The target is an arylsulfatase from Alphaproteobacteria, possibly a single domain of the enzyme.

Target sequence: MVNARIGVLSPVNLAFPAVKDAFSELWPEADPICLLDESLYTDFVNSDFTVQPNLPEEAYTRIANLFQYSKNTGVDGIIFCGSVFGALVEEGRKALDIPVLTSFEGMIEEAFSFGSRIGIVTTAEGSLSCLIDDINRYADNNLAEYTIVSEVADGAFQKALDGDIESSDAMVIESASLVTECDSLMLGQFSMGRVAQKIINIVEKPVLTAPECAVKKMKRLMEV

Starting nanobody (VHH), numbered sequentially along the chain: QVQLVESGGGVVQTGDSLMLSCTVSGHISRFPLMGWFRQTPRKQREFVAAINAPGTKSIYGNSVKGRFTVSRDNAKNMVYLRMNSLKPEDTAVYFCAVKRLYSGGFSPPDSYIYWGQGTQVTVSS

Predicted starting complex, target first:
Amino acid sequence: MVNARIGVLSPVNLAFPAVKDAFSELWPEADPICLLDESLYTDFVNSDFTVQPNLPEEAYTRIANLFQYSKNTGVDGIIFCGSVFGALVEEGRKALDIPVLTSFEGMIEEAFSFGSRIGIVTTAEGSLSCLIDDINRYADNNLAEYTIVSEVADGAFQKALDGDIESSDAMVIESASLVTECDSLMLGQFSMGRVAQKIINIVEKPVLTAPECAVKKMKRLMEV
Amino acid sequence: QVQLVESGGGVVQTGDSLMLSCTVSGHISRFPLMGWFRQTPRKQREFVAAINAPGTKSIYGNSVKGRFTVSRDNAKNMVYLRMNSLKPEDTAVYFCAVKRLYSGGFSPPDSYIYWGQGTQVTVSS
Repeated sequence: MVNARIGVLSPVNLAFPAVKDAFSELWPEADPICLLDESLYTDFVNSDFTVQPNLPEEAYTRIANLFQYSKNTGVDGIIFCGSVFGALVEEGRKALDIPVLTSFEGMIEEAFSFGSRIGIVTTAEGSLSCLIDDINRYADNNLAEYTIVSEVADGAFQKALDGDIESSDAMVIESASLVTECDSLMLGQFSMGRVAQKIINIVEKPVLTAPECAVKKMKRLMEV
Repeated sequence: QVQLVESGGGVVQTGDSLMLSCTVSGHISRFPLMGWFRQTPRKQREFVAAINAPGTKSIYGNSVKGRFTVSRDNAKNMVYLRMNSLKPEDTAVYFCAVKRLYSGGFSPPDSYIYWGQGTQVTVSS
């Protein structure tokens, strides 16, 4: 398919640079079209990065409508960059006849291709919980057995927000170095691409990033 | 490219046992799940059973749970369906299938990419 048009949907603007970089490096022929809906985060996400339990039908409806809107603009597939919404994306995409990918699913599939010992590093406990929930659904769907080893680089996210990128990266690298009994290492936030290259140079196992794995999966789906 | 060939079908009596085999060829190391489905004329394919790649975990459709057992021998690239206590309602063409790498749940036929040609099982009263 020449010049596939891919919807890149996100509840936060901060996710877009990493996804655009991944397209530029891995699939420059594609046309990623960004769509931002910040109300999803504001309206449905608790401070602990969970979807409010008493509003799942409303969140589902909004996400499903957003998918249909994006499809109507002519996209051939959708990547959704809101990691807390994994379960709702998996349910909402059932109504569409084009591929719709969750934030983590490409990375999760690739991790299982390396083995059943799953390594994770994140900068936030909520991000780890979201990723584990997505892993559990994948494993249930495929009857997969696995173990998880993980570290949260506490404080790294705040250091990055304060502009202290070097301290943030050092904390993430230290945490990644502690995740040793695994077949691959997943970086559990979309914004970790910059530090990923530093981690690859230190660990002797595959290092996986969500934006790159989502783009690779979408490219493969379009080439069929 | 994966090829699947079912064998072991036939005509049996109510209460009998039968074992189906599925010979798998091709590159399947990345695929997470093998499944068995069955189909009667004018109906959609019905989920029967599935087994994970290592052969350590399996799941069954409600109509066969307790009577059927799925297993596999990875050294021989074989998947098996042992069918005990067969009923006339089990009469169908049985298919083995390979689940898509990135599809949804284990029971919808649309989750599966490679299919065998099927083998007929007929259970007489």

All structures here are computed models of binder and target together, and the binding outcomes are predictions drawn from them, not measurements.

Let's talk about A50G and T56P, both in the binder's CDR2. Together they are predicted to hurt binding to the target. Neither the starting design nor this variant settles into a reliable position on the target, so there are no contacts to explain the difference. Glycine loosens a backbone and proline restricts it, but either replacement could be responsible. The starting design remains the template, the best design so far and the basis for the next round.

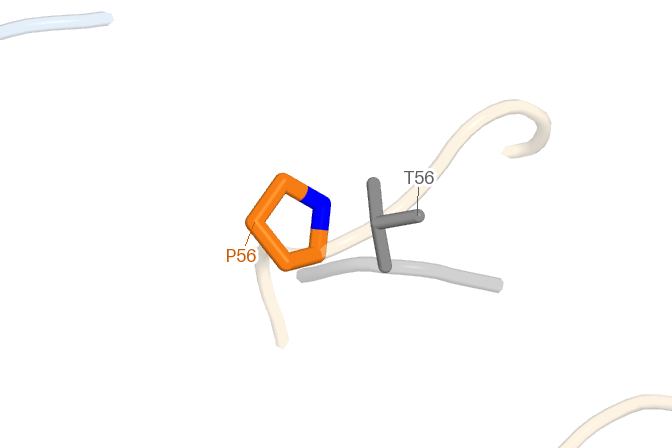
T56P, with the old binder laid onto the new pose and no target residue near enough to draw; in close-ups the old side chain is gray, the new one orange and target residues blue. Only one of the repeated predictions is pictured each time, with dashes for its possible hydrogen bonds; a bond that most other predictions lack is treated as absent in the text.

Consider F31L in CDR1 with Y102F and G105P in CDR3, a combination that improves predicted binding. Where the template has no dependable pose, this variant has a defined one. The binder's Phe102 rests against the target's Glu105, Ile108, Glu109 and Tyr138, and its backbone hydrogen-bonds to the target's Arg93. The binder's Pro105 only grazes the target's Asn141, and Leu31 makes no consistent contact. A phenyl ring suits the nonpolar parts of those target side chains, and proline may steady the loop, though the three effects cannot be separated. The variant becomes the template.

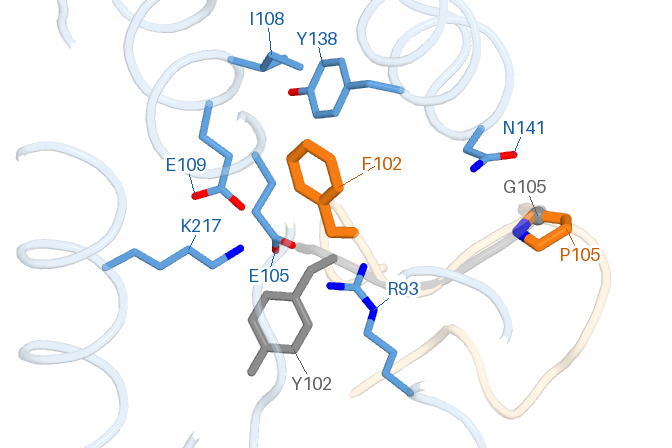
Y102F and G105P, with the old binder laid onto the new pose, near target residues including Arg93, Glu105, Ile108, Glu109, Tyr138 and Asn141.

Applied to the template, R30S in CDR1 and K99L in CDR3 strongly disfavor binding in the model. The binder's Arg30 has no regular partner on the target, but its Lys99 hydrogen-bonds to the target's Asn142 and to the backbone of Asn141. A leucine side chain can make neither bond, and the variant cannot be placed reliably. Losing the lysine's amino group is the likelier cause, although this round alone does not isolate it. Both replacements are dropped.

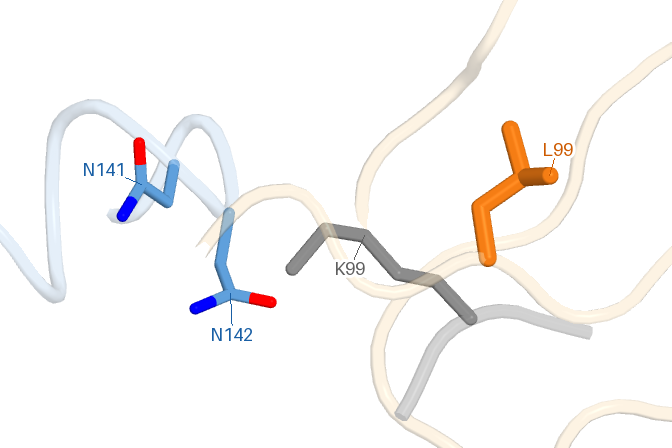
K99L, with the variant laid onto the earlier design's pose, beside the target's Asn141 and Asn142.

All told, the variant with P32N in CDR1 and P108S in CDR3 is expected to bind the target more strongly. Neither binder position touches the target consistently, before or after. The differences appear elsewhere: the binder's Leu31 comes to lie against the target's Ser113, while the binder's Leu101 loses its packing against the target's Tyr138. Removing the prolines may let the loops settle differently, but the contacts give no direct explanation. Both replacements enter the template.

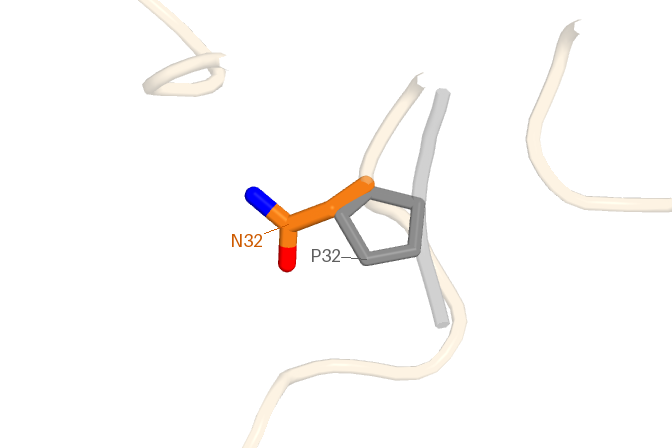
P32N, with no target residue close enough to be drawn.

What the combination of R30S in CDR1 with S103G and S107D in CDR3 does to predicted binding, relative to the template, is improve it. Binder positions 30 and 107 stay out of regular contact. Gly103 brushes the target's Arg93, where Ser103 had no lasting contact, and the backbone of the binder's Phe102 gives up its hydrogen bond to that arginine. These changes do not account for the gain, though glycine may allow CDR3 a more comfortable turn. Because R30S is tolerated here, K99L looks more like the cause of the earlier loss. All three replacements are carried forward.

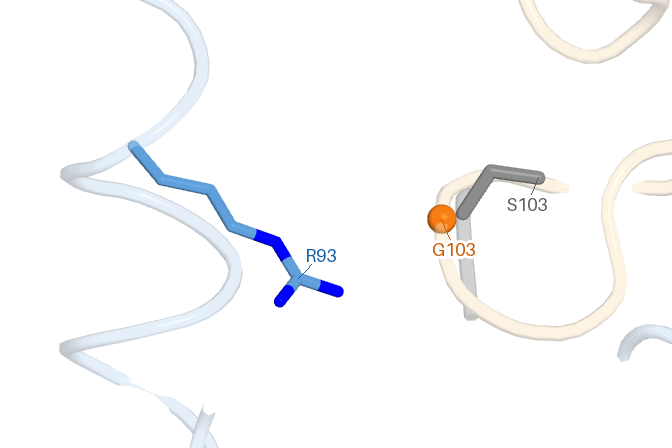
S103G beside the target's Arg93.

Let's talk about G103N and F106K, both in CDR3. The pair is predicted to hurt binding badly. In the template, the binder's Gly103 lightly touches the target's Arg93 and its Phe106 sits against the target's Leu143. The variant has no trustworthy pose. A charged, flexible lysine is a poor substitute for an aromatic ring next to a leucine, and asparagine restricts the backbone more than glycine does, so either could contribute. The template is unchanged.

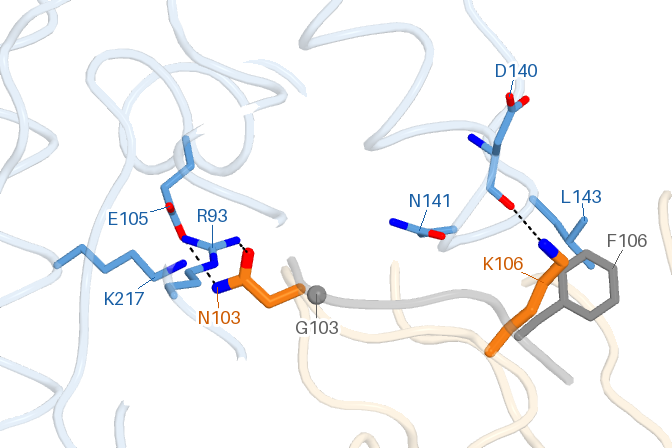
F106K and G103N, with target residues including Arg93, Glu105, Asn141 and Leu143.

Consider R100T with F106V, a pair of CDR3 replacements that greatly worsens modelled binding. The binder's Arg100 only skims the target's Asn142, whereas Phe106 has its contact with the target's Leu143, and again the variant cannot be positioned with confidence. Valine is hydrophobic but short and branched. Taken with the lysine result, this suggests that position 106 needs the reach or flat face of a ring, although neither round changes it alone. Neither replacement is kept.

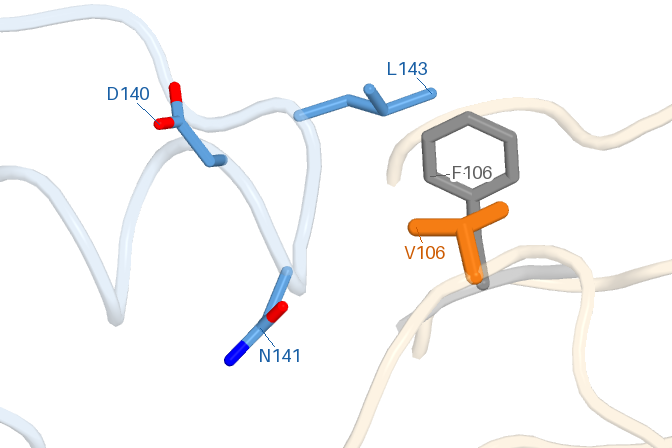
F106V near the target's Asp140, Asn141 and Leu143.

Applied to the template, F102D and F106Y in CDR3 favor binding, by prediction. The binder's Phe102 had covered the target's Glu105, Ile108, Glu109 and Tyr138. Asp102 gives up that patch and instead hydrogen-bonds through its backbone to the target's Asn142. Tyr106 keeps a ring in place, now against the target's Asn141 rather than Leu143.

The surrounding contacts also shift. The backbone of the binder's Gly103 gains a hydrogen bond to the target's Asn141, and the binder's Lys57 gains contact with the target's Glu145. The binder's Lys99 lets go of Asn141, and its Leu101 no longer lies snugly against the target's Glu109. The loop appears to trade side-chain packing for backbone bonds to the two asparagines, a change that cannot be credited to one replacement. This variant is the new template.

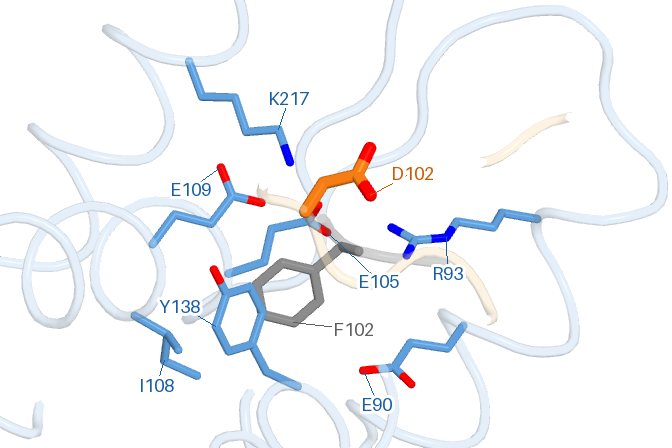
F102D, with target residues including Arg93, Glu105, Ile108, Glu109 and Tyr138.

All told, the variant carrying S58G in CDR2 with R100N and G104P in CDR3 is predicted to bind much more weakly. Binder position 58 loses a faint touch on the target's Leu143, while positions 100 and 104 keep their marginal contacts with the target's Asn142 and Asn141, respectively. The binder's Lys57 comes away from the target's Glu145, and its Tyr106 gains contact with Leu143. Such modest shifts hardly explain so large a drop. A looser CDR2 or a proline-constrained CDR3 may play a part. The template stays.

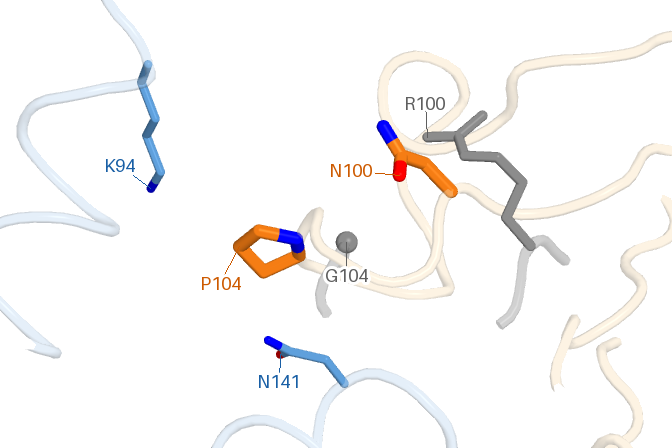
G104P and R100N, with the target's Lys94 and Asn141.

What L101I, G103D and G104R, all in CDR3, do to computed binding is reduce it sharply. At binder position 101, isoleucine grazes the target's Glu109, Tyr138 and Asn142 just as leucine does, and position 104 still only brushes the target's Asn141. Asp103 retains the backbone bond to Asn141, adds a salt bridge to the target's Arg93 and leans on Tyr138, while the binder's Leu31 picks up contact with the target's Ser113. However, Asp103 also brings its negative charge close to the target's Glu90 and Glu105. Repulsion may outweigh the salt bridge, or the loop may depend on its glycines. None of the three is adopted.

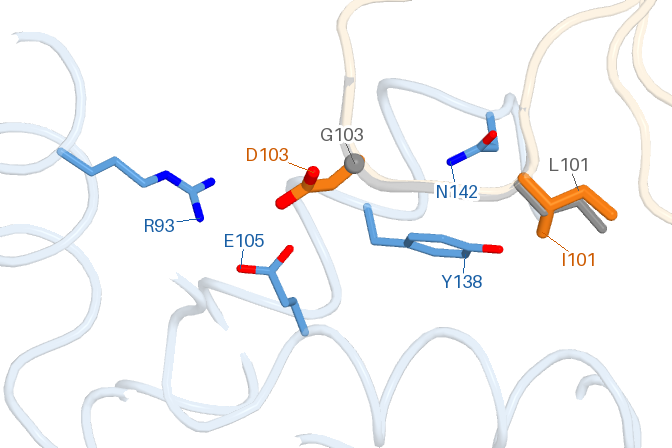
G103D and L101I, with the target's Arg93, Glu105, Tyr138 and Asn142.

Let's talk about L33F in CDR1 and A50K in CDR2. They are expected to hurt binding severely. The binder's Leu33 fits against the target's Asn142 and Leu143, and its Ala50 just reaches Leu143. With both enlarged, no reliable pose remains. A plausible reading is that the space around the target's Leu143 has little room for extra bulk, and that a lysine charge is unwelcome beside it. The template keeps Leu33 and Ala50.

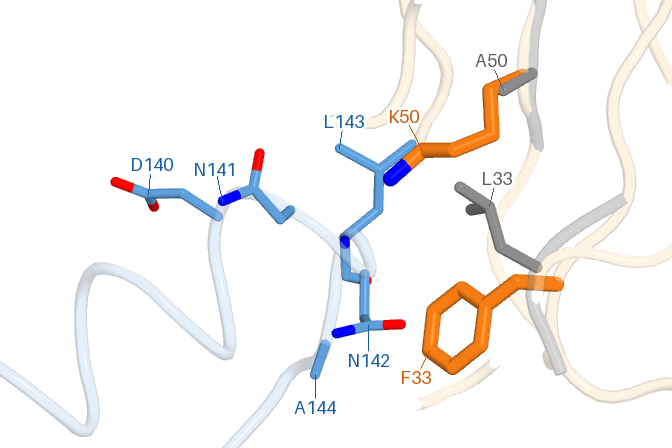
L33F and A50K, with the variant laid onto the earlier design's pose, near the target's Asp140 through Ala144.

Consider N52I in CDR2 with G103T in CDR3, which together make predicted binding far worse. The binder's Asn52 both touches the target's Leu143 and hydrogen-bonds to its backbone. Isoleucine preserves the touch but cannot supply the bond. Nearby, the binder's Thr56 loses its hydrogen bond to the target's Glu145, and the binder's Lys57 loses contact with the same residue. Thr103 keeps the backbone bond to the target's Asn141 and adds a hydrogen bond to Arg93 and contact with Glu105. The weakened CDR2 hold probably matters, though losing Gly103 may also be costly. Both replacements are discarded.

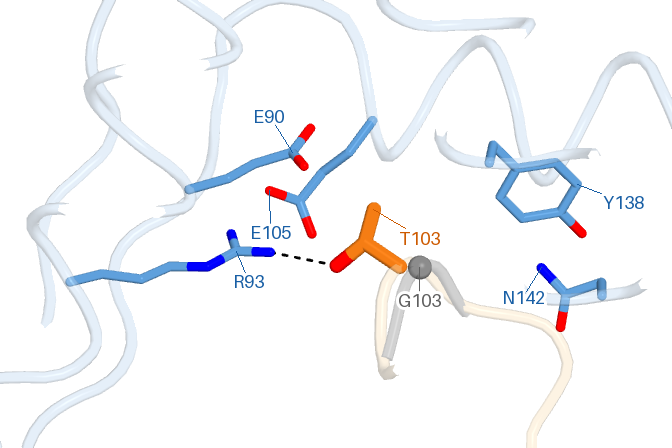
G103T, with the target's Glu90, Arg93, Glu105, Tyr138 and Asn142.

Applied to the template, K57Y in CDR2 and R100N in CDR3 disfavor binding in the prediction. The binder's Lys57 lies along the target's Leu143 and Glu145, whereas Tyr57 keeps only Leu143. Position 100 remains at the fringe of the target's Asn142, and the backbone of the binder's Leu101 gains a hydrogen bond to the target's Tyr138. Lysine seems the better match because it offers a hydrocarbon stem to the leucine and a positive charge near the glutamate. R100N has now appeared in two weaker variants, however, and may share the blame. The template does not change.

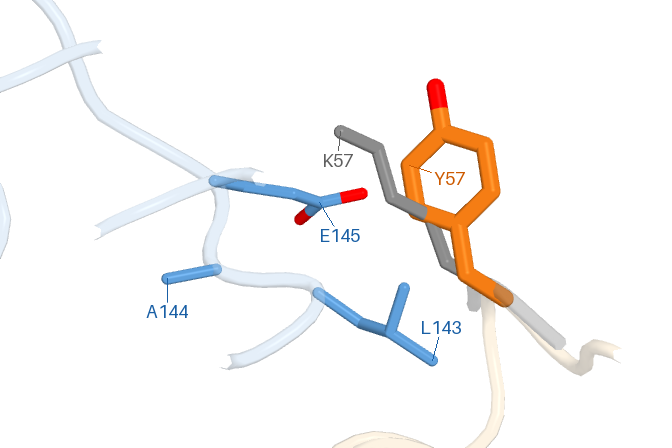
K57Y beside the target's Leu143, Ala144 and Glu145.

All told, the CDR3 variant with G103H, G104D and P105V is modelled as binding the target more weakly. The binder's His103 keeps the backbone bond to the target's Asn141, hydrogen-bonds to Glu109, and spreads over Glu105, Ile108, Glu109 and Tyr138, the target patch once covered by Phe102. Binder positions 104 and 105 touch Asn141 only lightly, before and after. The added contacts would suggest a gain, so they do not explain the result. Exchanging the Gly-Gly-Pro stretch may make the bound loop shape harder to adopt. These replacements are not retained.

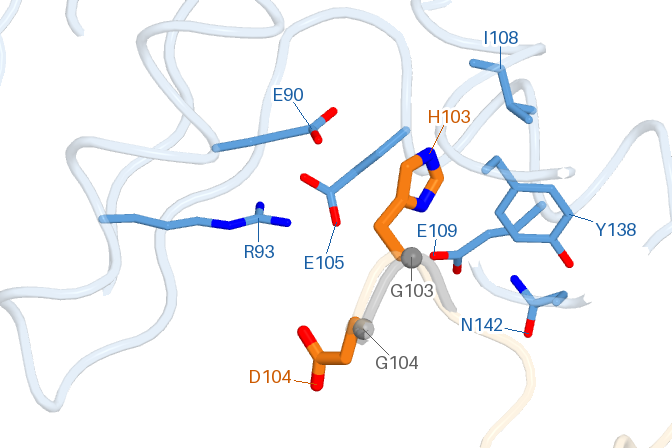
G103H and G104D, with target residues including Glu105, Ile108, Glu109 and Tyr138.

What L33Y in CDR1 and I59D in CDR2 do to expected binding, relative to the template, is reduce it greatly. The binder's Leu33 contacts the target's Asn142 and Leu143, but Tyr33 contacts only Asn142. The binder's Ile59 sits firmly against Leu143, which Asp59 scarcely reaches. The binder's Tyr106 gains contact with Leu143 and a backbone-to-backbone hydrogen bond with the target's Asn141, evidently without making up the loss. Both replacements take aliphatic cover away from Leu143, which is the likely cost. The template stands.

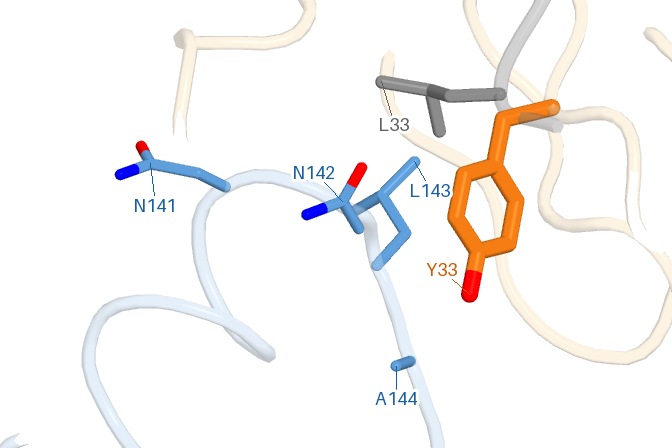
L33Y near the target's Asn141, Asn142, Leu143 and Ala144.

The best design overall is the template established in the F102D and F106Y round. It differs from the start by R30S, F31L, P32N, Y102D, S103G, G105P, F106Y, S107D and P108S. It has a confidently modelled interface and is predicted to bind far better than the starting nanobody.

Final sequence: QVQLVESGGGVVQTGDSLMLSCTVSGHISSLNLMGWFRQTPRKQREFVAAINAPGTKSIYGNSVKGRFTVSRDNAKNMVYLRMNSLKPEDTAVYFCAVKRLDGGPYDSPDSYIYWGQGTQVTVSS

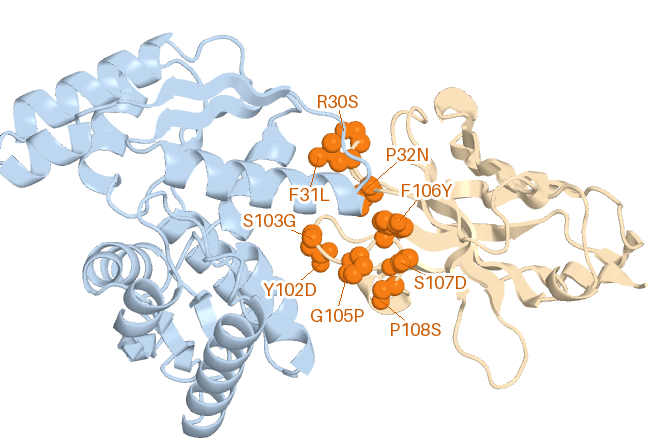
The whole final complex, with the target pale blue, the binder pale orange and the side chains that differ from the start shown as orange spheres.

The predictions favor a binder that grips the target from Asn141 to Glu145, where a helix runs into a loop. The target's Leu143 wants aliphatic neighbors, supplied by the binder's Leu33, Ile59 and the stem of Lys57, along with a partner for its backbone, supplied by Asn52. The target's Glu145 is met by a hydrogen bond from the binder's Thr56 and contact from Lys57. The target's Asn142 takes hydrogen bonds from the binder's Lys99 and the backbone of Asp102, while Asn141 bonds to the backbone of the binder's Gly103 and supports the ring of Tyr106. The binder's Leu31 adds a hydrophobic contact with the target's Phe112.

Since every round combines replacements, the preferences at single positions are inferences. On the binder, the models favor an aromatic residue at 106, hydrogen-bonding side chains at 52 and 99, lysine at 57, and an intact Gly-Gly-Pro at 103 to 105. They argue against aromatic bulk at 33, charge at 50 or 59, and an acid at 103 near the target's Glu90 and Glu105. Extra contacts around the target's Arg93, Glu105 and Tyr138 do not by themselves improve predicted binding, and keeping the hold on Asn141 through Glu145 appears to matter more.